Shaping a nanobody against a DUF2288 protein

The surface this nanobody covers is a helical patch on a DUF2288 domain-containing protein from Burkholderiales. It is largely apolar, built from phenylalanine and alanine side chains, with an arginine and an aspartate among them. All structures and binding effects here come from computation, and none is an experimental finding.

Target sequence: MSKLQLTATDILRSRLNQETARLPFAELFRHFAAGSVVLVADGLDLVEVAVQFSQDNKTQVAQWMESGKIARASDQDAQKWVDQAQELWAVVVSPWVLVQENKASA

Starting nanobody: QVQLQESGGGLVQAGGSLRLSCAASGNPGSIRYTGWYRQAPGKEREFVAAISSRSIKLYADSVKGRFTISRDNAKNTVYLQMNSLKPEDTAVYYCASDVYDYWGQGTQVTVSS

Backbone model:
């Protein structure tokens, strides 16, 4: 296992973790309207999903999409979040905003 | 390129109603977000309400239950129905979209006591 590869991924993971924040859905509404919000299931590590998006890991992303572990936020999701004044964990991997209702414990 | 035009403002007594219109022209089919904002003299512009292209709606707390946002796709127009108006609703109202970087001209709403 390459020391350079681990260092680059470790730096990316740390940056994305620091950029992850809990925000009201109201602040994400424009991103939802643009189709840019991706909901990450409770069982996944939001930051690790963000790492794979940033590294353009199309295979892993496709597997998560196929299994339903990630999906673009639906109208039902958005309506629930509006109705509940829901806060979400969020991290940006342009053009996507990855969100999770309940951040998984380390 | 999309252009937005606000209309429907005016003078109304407290407790009254007005309906604002935000008419889109140009290539409006690309709009995914339309929002209403307002600015009273000496204050910062504040969010009022928004609607997505799939009709998910969001309201500021100060207007929930009194204002209703809606869309007429055939007319490319978004409406803001304002009921139970209060003097503190007095402002210039602007609409904005995700595809147009300019504010509209705005429409004045004045609510007298």
């Amino acid at each position: 296992m390459s020391k350079l590869q681990l260092t680059a991924t470790d730096i990316l993971r740390s940056r994305l973790n620091q950029e992850t924040a809990r925000l009201p859905f109201a602040e994400l509404f424009r991103h939802f309207a643009a189709g840019s919000v991706v909901l990450v299931a409770d069982g996944l590590d939001l930051v690790e999903v963000a790492v794979q998006f940033s590294q353009d890991n199309k295979t892993q992303v496709a597997q998560w999409m196929e299994s339903g572990k990630i999906a673009r936020a639906s109208d039902q999701d958005a309506q629930k979040w509006v109705d509940q004044a829901q806060e979400l964990w969020a991290v940006v991997v342009s053009p996507w905003v990855l969100v999770q209702e309940n951040k998984a414990s380390a | 390129q999309v252009q937005l035009q606000e209309s429907g403002g005016g003078l109304v007594q407290a407790g009254g109603s007005l309906r604002l219109s935000c008419a889109a022209s140009g290539n409006p089919g690309s709009i995914r977000y339309t929002g209403w904002y307002r600015q009273a003299p000496g204050k910062e512009r504040e969010f009022v309400a928004a609607i997505s292209s799939r009709s998910i709606k969001l309201y500021a707390d100060s207007v929930k239950g009194r204002f209703t946002i809606s869309r007429d796709n055939a007319k490319n127009t978004v409406y803001l129905q304002m009921n139970s108006l209060k003097p503190e609703d007095t402002a210039v109202y602007y609409c904005a979209s995700d595809v147009y970087d300019y504010w509209g001209q705005g429409t004045q709403v004045t609510v007298s006591s």

Numbering is sequential along each chain, not an antibody scheme. At the start, the binder's CDR1 lies over target Phe29, Arg30, Ala33 and Ala34, while CDR2 covers target Ala26, Phe29, Asp75, Ala78 and Val82. Each candidate carries replacements in the parent, meaning the best binder so far, and is judged against it.

If the binder takes on Lys57Thr/Val99Gly, its engagement with the target will likely be impaired. CDR2 position 57 only grazes target Val82 with either side chain, and CDR3 position 99 makes no lasting contact. The contacts do not explain the loss, and the parent stays.

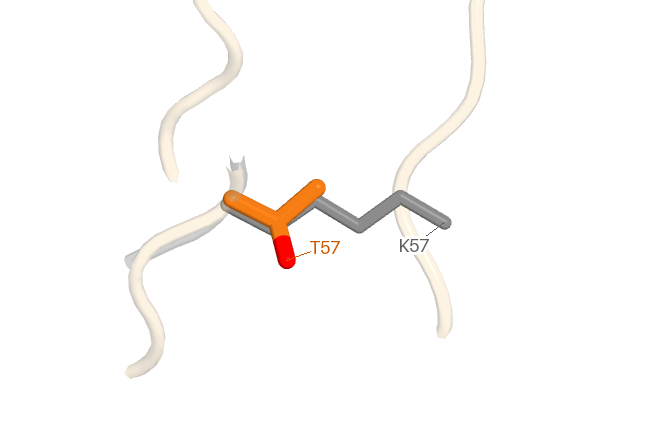
Lys57Thr, with no target residue near enough to draw; close-ups show old side chains gray, new ones orange and target residues blue. Each close-up shows one of several predicted models, with close polar atoms joined by dashes; only those that persist from model to model count as bonds in the text.

As a variant of the parent, Tyr33Leu/Ser52Ile/Asp98Ser is predicted to be a far weaker binder and is dropped. In the parent, Tyr33 lies against target Phe29, Arg30 and Ala33, Ser52 meets target Phe29, and Asp98 brushes target Arg30. The candidate has no reliable placement, so we cannot assign blame.

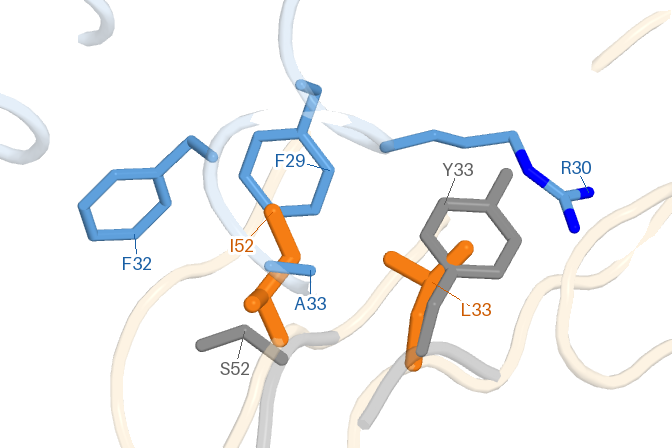
Tyr33Leu/Ser52Ile laid onto the parent's pose, with target Phe29, Arg30, Phe32 and Ala33.

Engineered into the parent, Arg54His tightens predicted binding and is carried forward. This CDR2 residue still rests against target Asp75, but a hydrogen bond replaces the salt bridge. An exposed ion pair often earns little in water, and a shorter, less flexible side chain may be cheaper to accommodate.

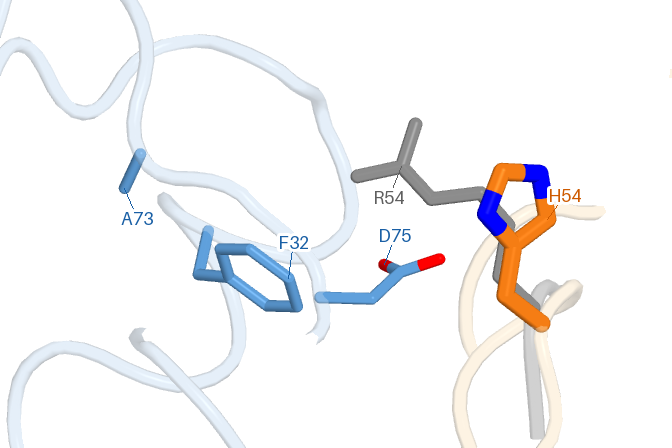
Arg54His near target Phe32, Ala73 and Asp75.

With Ser52Lys applied, predicted binding is greatly reduced, so the parent stands. The serine only skims target Phe29 and Ala33, whereas lysine presses on both, reaches target Phe32 and forms a salt bridge with target Asp75. Meanwhile, binder His54 loses its hold on that aspartate. I infer that a long, charged side chain fits this apolar spot poorly.

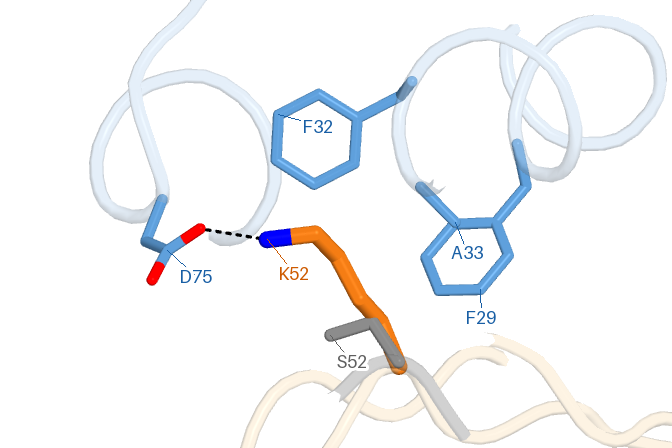
Ser52Lys with target Phe29, Phe32, Ala33 and Asp75.

If the binder takes on Ala50Val/Leu58Ile, engagement will likely be severely impaired. Both original CDR2 residues touch target Phe29, and Leu58 also covers target Ala26. The discarded candidate finds no convincing pose. Branching close to the backbone may disturb the fit around the ring, though either replacement could be responsible.

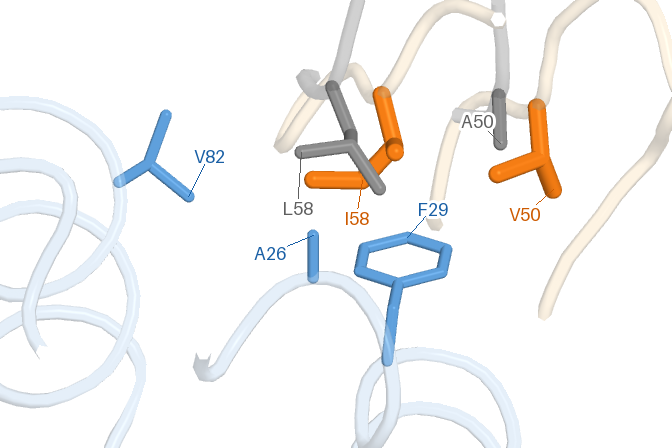
Ala50Val/Leu58Ile with target Ala26, Phe29 and Val82.

As a variant of the parent, His54Tyr/Leu58Thr/Ser97Gly is a much weaker binder in the model. It gives up the histidine that bonds to target Asp75, the leucine over target Ala26 and Phe29, and a CDR3 serine at the fringe of target Arg30. No dependable complex emerges. Lost apolar cover at position 58 is one possible cause, and the parent remains.

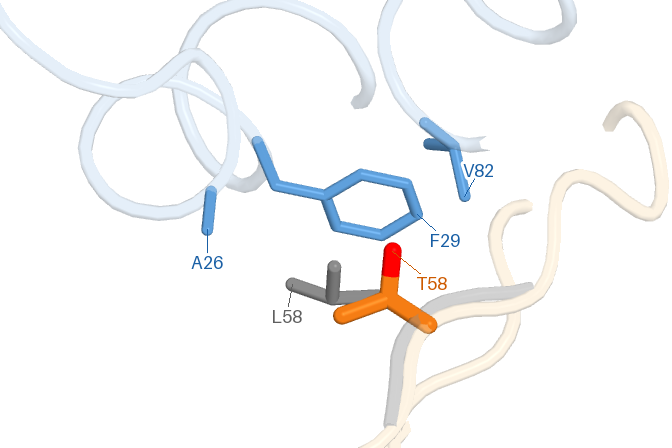
Leu58Thr laid onto the parent's pose, with target Ala26, Phe29 and Val82.

Engineered into the parent, Ser52Trp/Leu58Tyr/Ser97Gly sharply loosens predicted binding and is set aside. Large aromatics replace two residues that border target Phe29, and the light touch of Ser97 on target Arg30 is given up. Crowding is plausible, but the pose is too uncertain to show it.

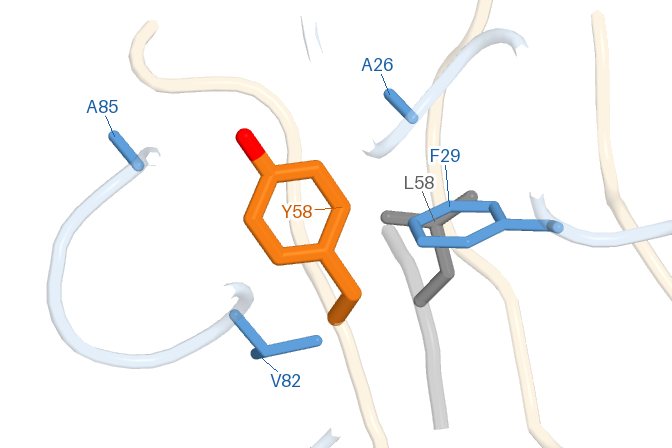
Leu58Tyr with target Ala26, Phe29, Val82 and Ala85.

With Arg32Phe/Tyr33Leu applied, predicted binding is enhanced, and this becomes the parent. Binder Arg32 hydrogen bonds to the backbone of target Ala34; phenylalanine forfeits that bond but lies across target Ala33 as well as Ala34. Leucine keeps the tyrosine's partners, target Phe29, Arg30 and Ala33. Apolar side chains may suit this alanine-rich face, though the credit cannot be divided. Tyr33Leu is evidently acceptable here, which shifts suspicion for its earlier failure toward Ser52Ile or Asp98Ser.

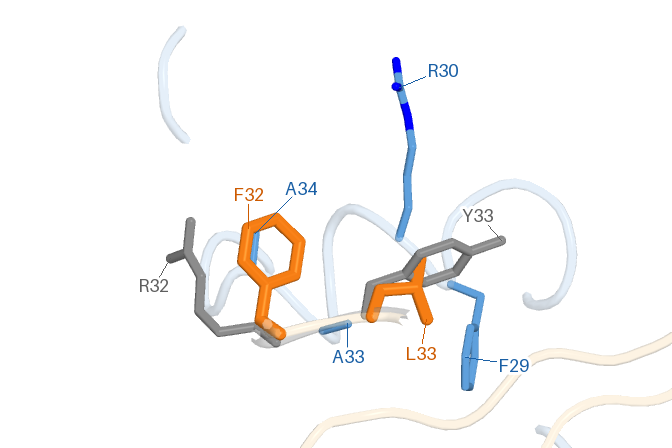
Arg32Phe/Tyr33Leu with target Phe29, Arg30, Ala33 and Ala34.

If the binder takes on Ser52Thr/His54Gly/Val99Gly, engagement will likely be enhanced, and all three are carried forward. Threonine nestles against target Phe29, Phe32 and Ala33, where serine made only glancing contact. Gly54 loses the hydrogen bond and scarcely reaches target Asp75, binder Ile56 gains contact with target Ala78, and position 99 still has no steady partner. The extra methyl may fill a small hollow while glycine lets the loop settle, but neither is tested alone.

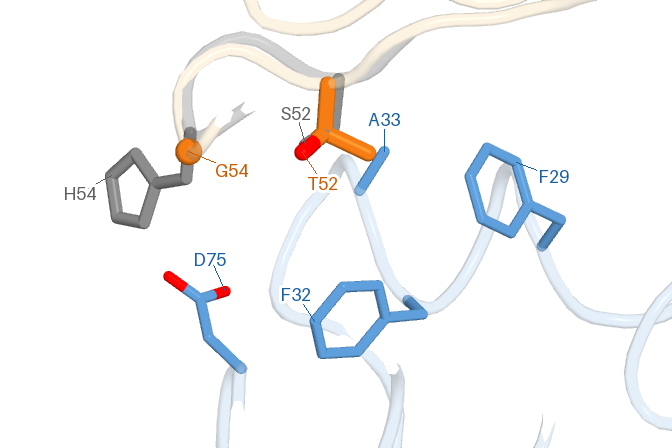
Ser52Thr/His54Gly with target Phe29, Phe32, Ala33 and Asp75.

As a variant of the parent, Pro28Val/Phe32Lys/Ile56Val is predicted to bind about equally well and is not adopted. CDR1 position 28 stays out of contact, and lysine only brushes the target alanines that phenylalanine covered. Valine keeps the isoleucine's partners, target Phe29, Phe32, Asp75 and Ala78, and adds Gln79. New hydrogen bonds from the backbones of binder Lys57 and Gly99, to target Gln79 and Arg30 respectively, bring no net gain.

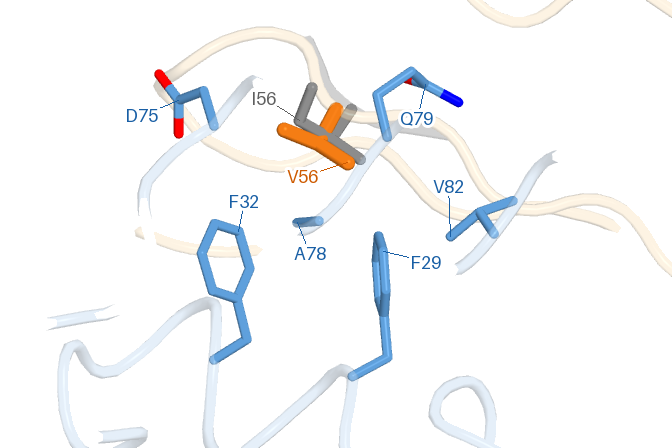
Ile56Val with target Phe29, Phe32, Asp75, Ala78, Gln79 and Val82.

Engineered into the parent, Phe32Lys/Tyr100Asp roughly preserves predicted binding, so the parent stays. Lysine again eases off target Ala33 and Ala34. In CDR3, aspartate forms a salt bridge with target Arg30, which tyrosine hardly reached. The pair may gain only about as much as it pays to shed water.

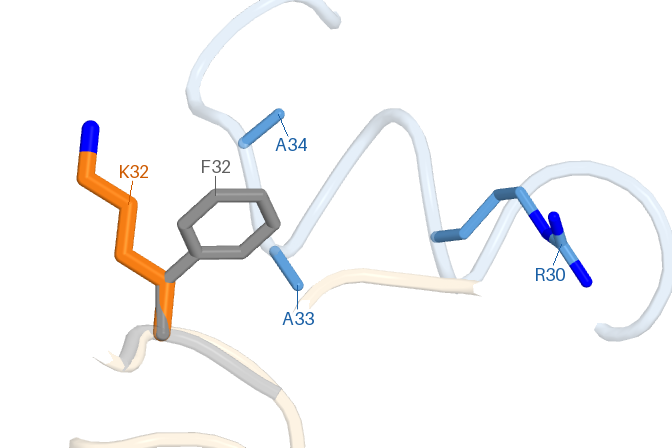
Phe32Lys with target Arg30, Ala33 and Ala34.

With Ile56Val/Lys57Thr applied, predicted binding is maintained, and the parent is retained. Valine again extends its contacts to target Gln79. Lys57 merely grazed target Phe29 and Val82, while Thr57 hydrogen bonds to that glutamine through its backbone. Lysine made this bond beside Val56 too, so it probably owes little to threonine.

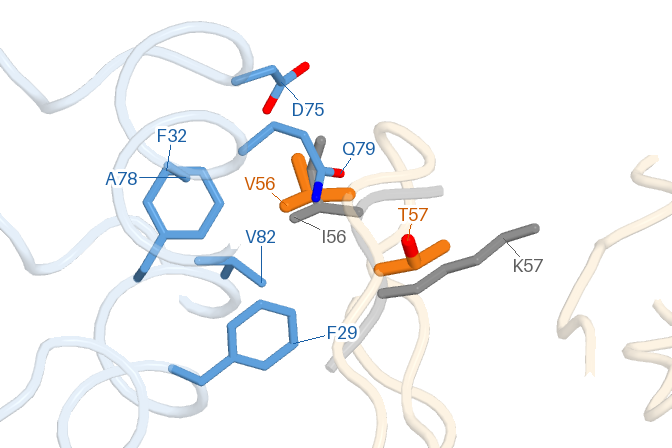
Ile56Val/Lys57Thr with target Phe29, Phe32, Asp75, Ala78, Gln79 and Val82.

If the binder takes on Phe32Lys alone, engagement will likely be preserved, leaving the parent in place. Close packing on target Ala33 and Ala34 fades to a light touch at no evident cost, so the ring seems dispensable.

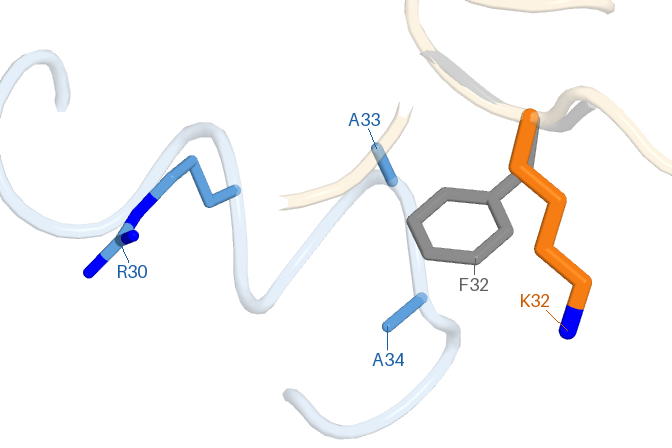
Phe32Lys beside target Arg30, Ala33 and Ala34.

As a variant of the parent, Leu33Ile/Thr52Pro is predicted to be a far weaker binder and is discarded. Both parent residues sit on target Phe29 and Ala33, and after the change no credible pose remains. Isoleucine moves the branch toward the backbone and proline constrains CDR2; either could spoil the fit.

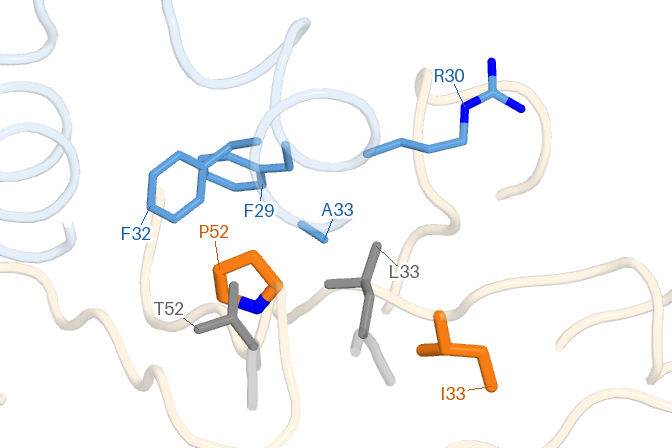
Leu33Ile/Thr52Pro with target Phe29, Arg30, Phe32 and Ala33.

Engineered into the parent, Phe32Leu leaves predicted binding about the same and is not kept. Like lysine, leucine only skims target Ala33 and Ala34. Since aromatic, aliphatic and charged side chains all serve, this is probably a forgiving edge of the interface.

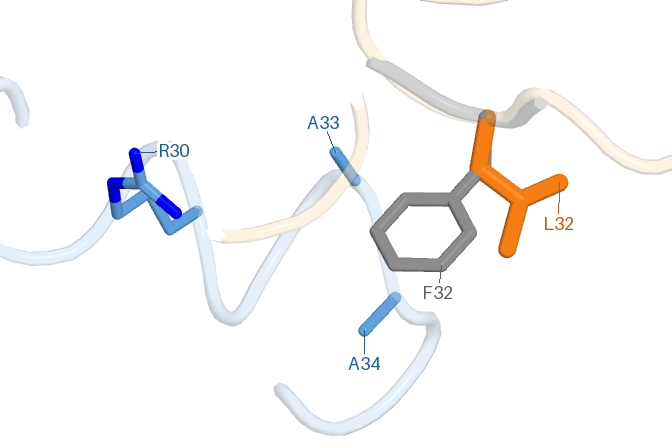
Phe32Leu with target Arg30, Ala33 and Ala34.

With Leu33Val/Ile56Val applied, predicted binding is reduced, and the parent holds. Val33 keeps target Phe29 and Ala33 but loses Arg30. Val56 again adds target Gln79, as does the backbone of binder Lys57. Because Ile56Val was tolerated in other combinations, the shorter reach at position 33 is the likelier cause.

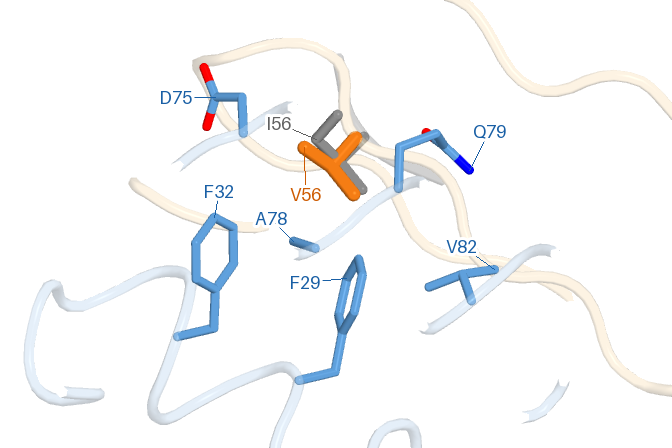
Ile56Val with target Phe29, Phe32, Asp75, Ala78, Gln79 and Val82.

The best design overall is Arg32Phe/Tyr33Leu/Ser52Thr/Arg54Gly/Val99Gly relative to the start. It is predicted to bind far better than the starting nanobody, with a confidently modelled interface.

Final nanobody: QVQLQESGGGLVQAGGSLRLSCAASGNPGSIFLTGWYRQAPGKEREFVAAITSGSIKLYADSVKGRFTISRDNAKNTVYLQMNSLKPEDTAVYYCASDGYDYWGQGTQVTVSS

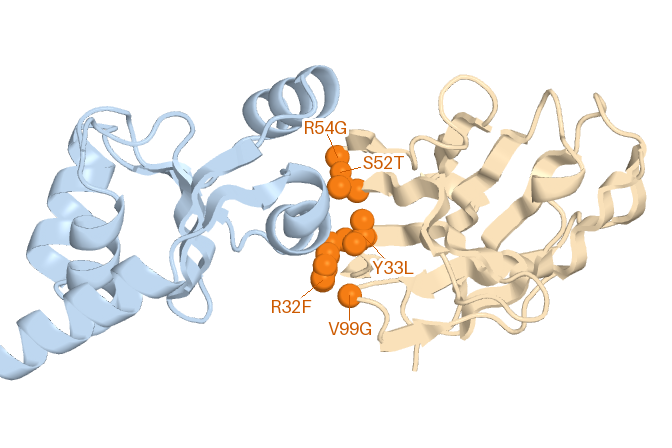
The whole final complex, with the target pale blue, the binder pale orange and side chains that differ from the start as orange spheres.

The predictions favor a close, mostly apolar fit around target Phe29, made by binder positions 33, 50, 52, 56 and 58. Position 33 does best in these candidates with leucine, long enough to reach target Arg30. Position 52 suits a small side chain, with threonine meeting target Phe29, Phe32 and Ala33, and position 56 accepts isoleucine or valine. Ala50 and Leu58 are best retained, although their replacements were only tried in combination. Binder position 32 is permissive, and position 54 needs no side chain alongside Thr52.

The predictions argue against lysine at binder position 52 and, less directly, against isoleucine, tryptophan or proline there and valine or isoleucine at position 33. They give little reason to chase salt bridges with target Asp75 or Arg30, or hydrogen bonds to target Gln79.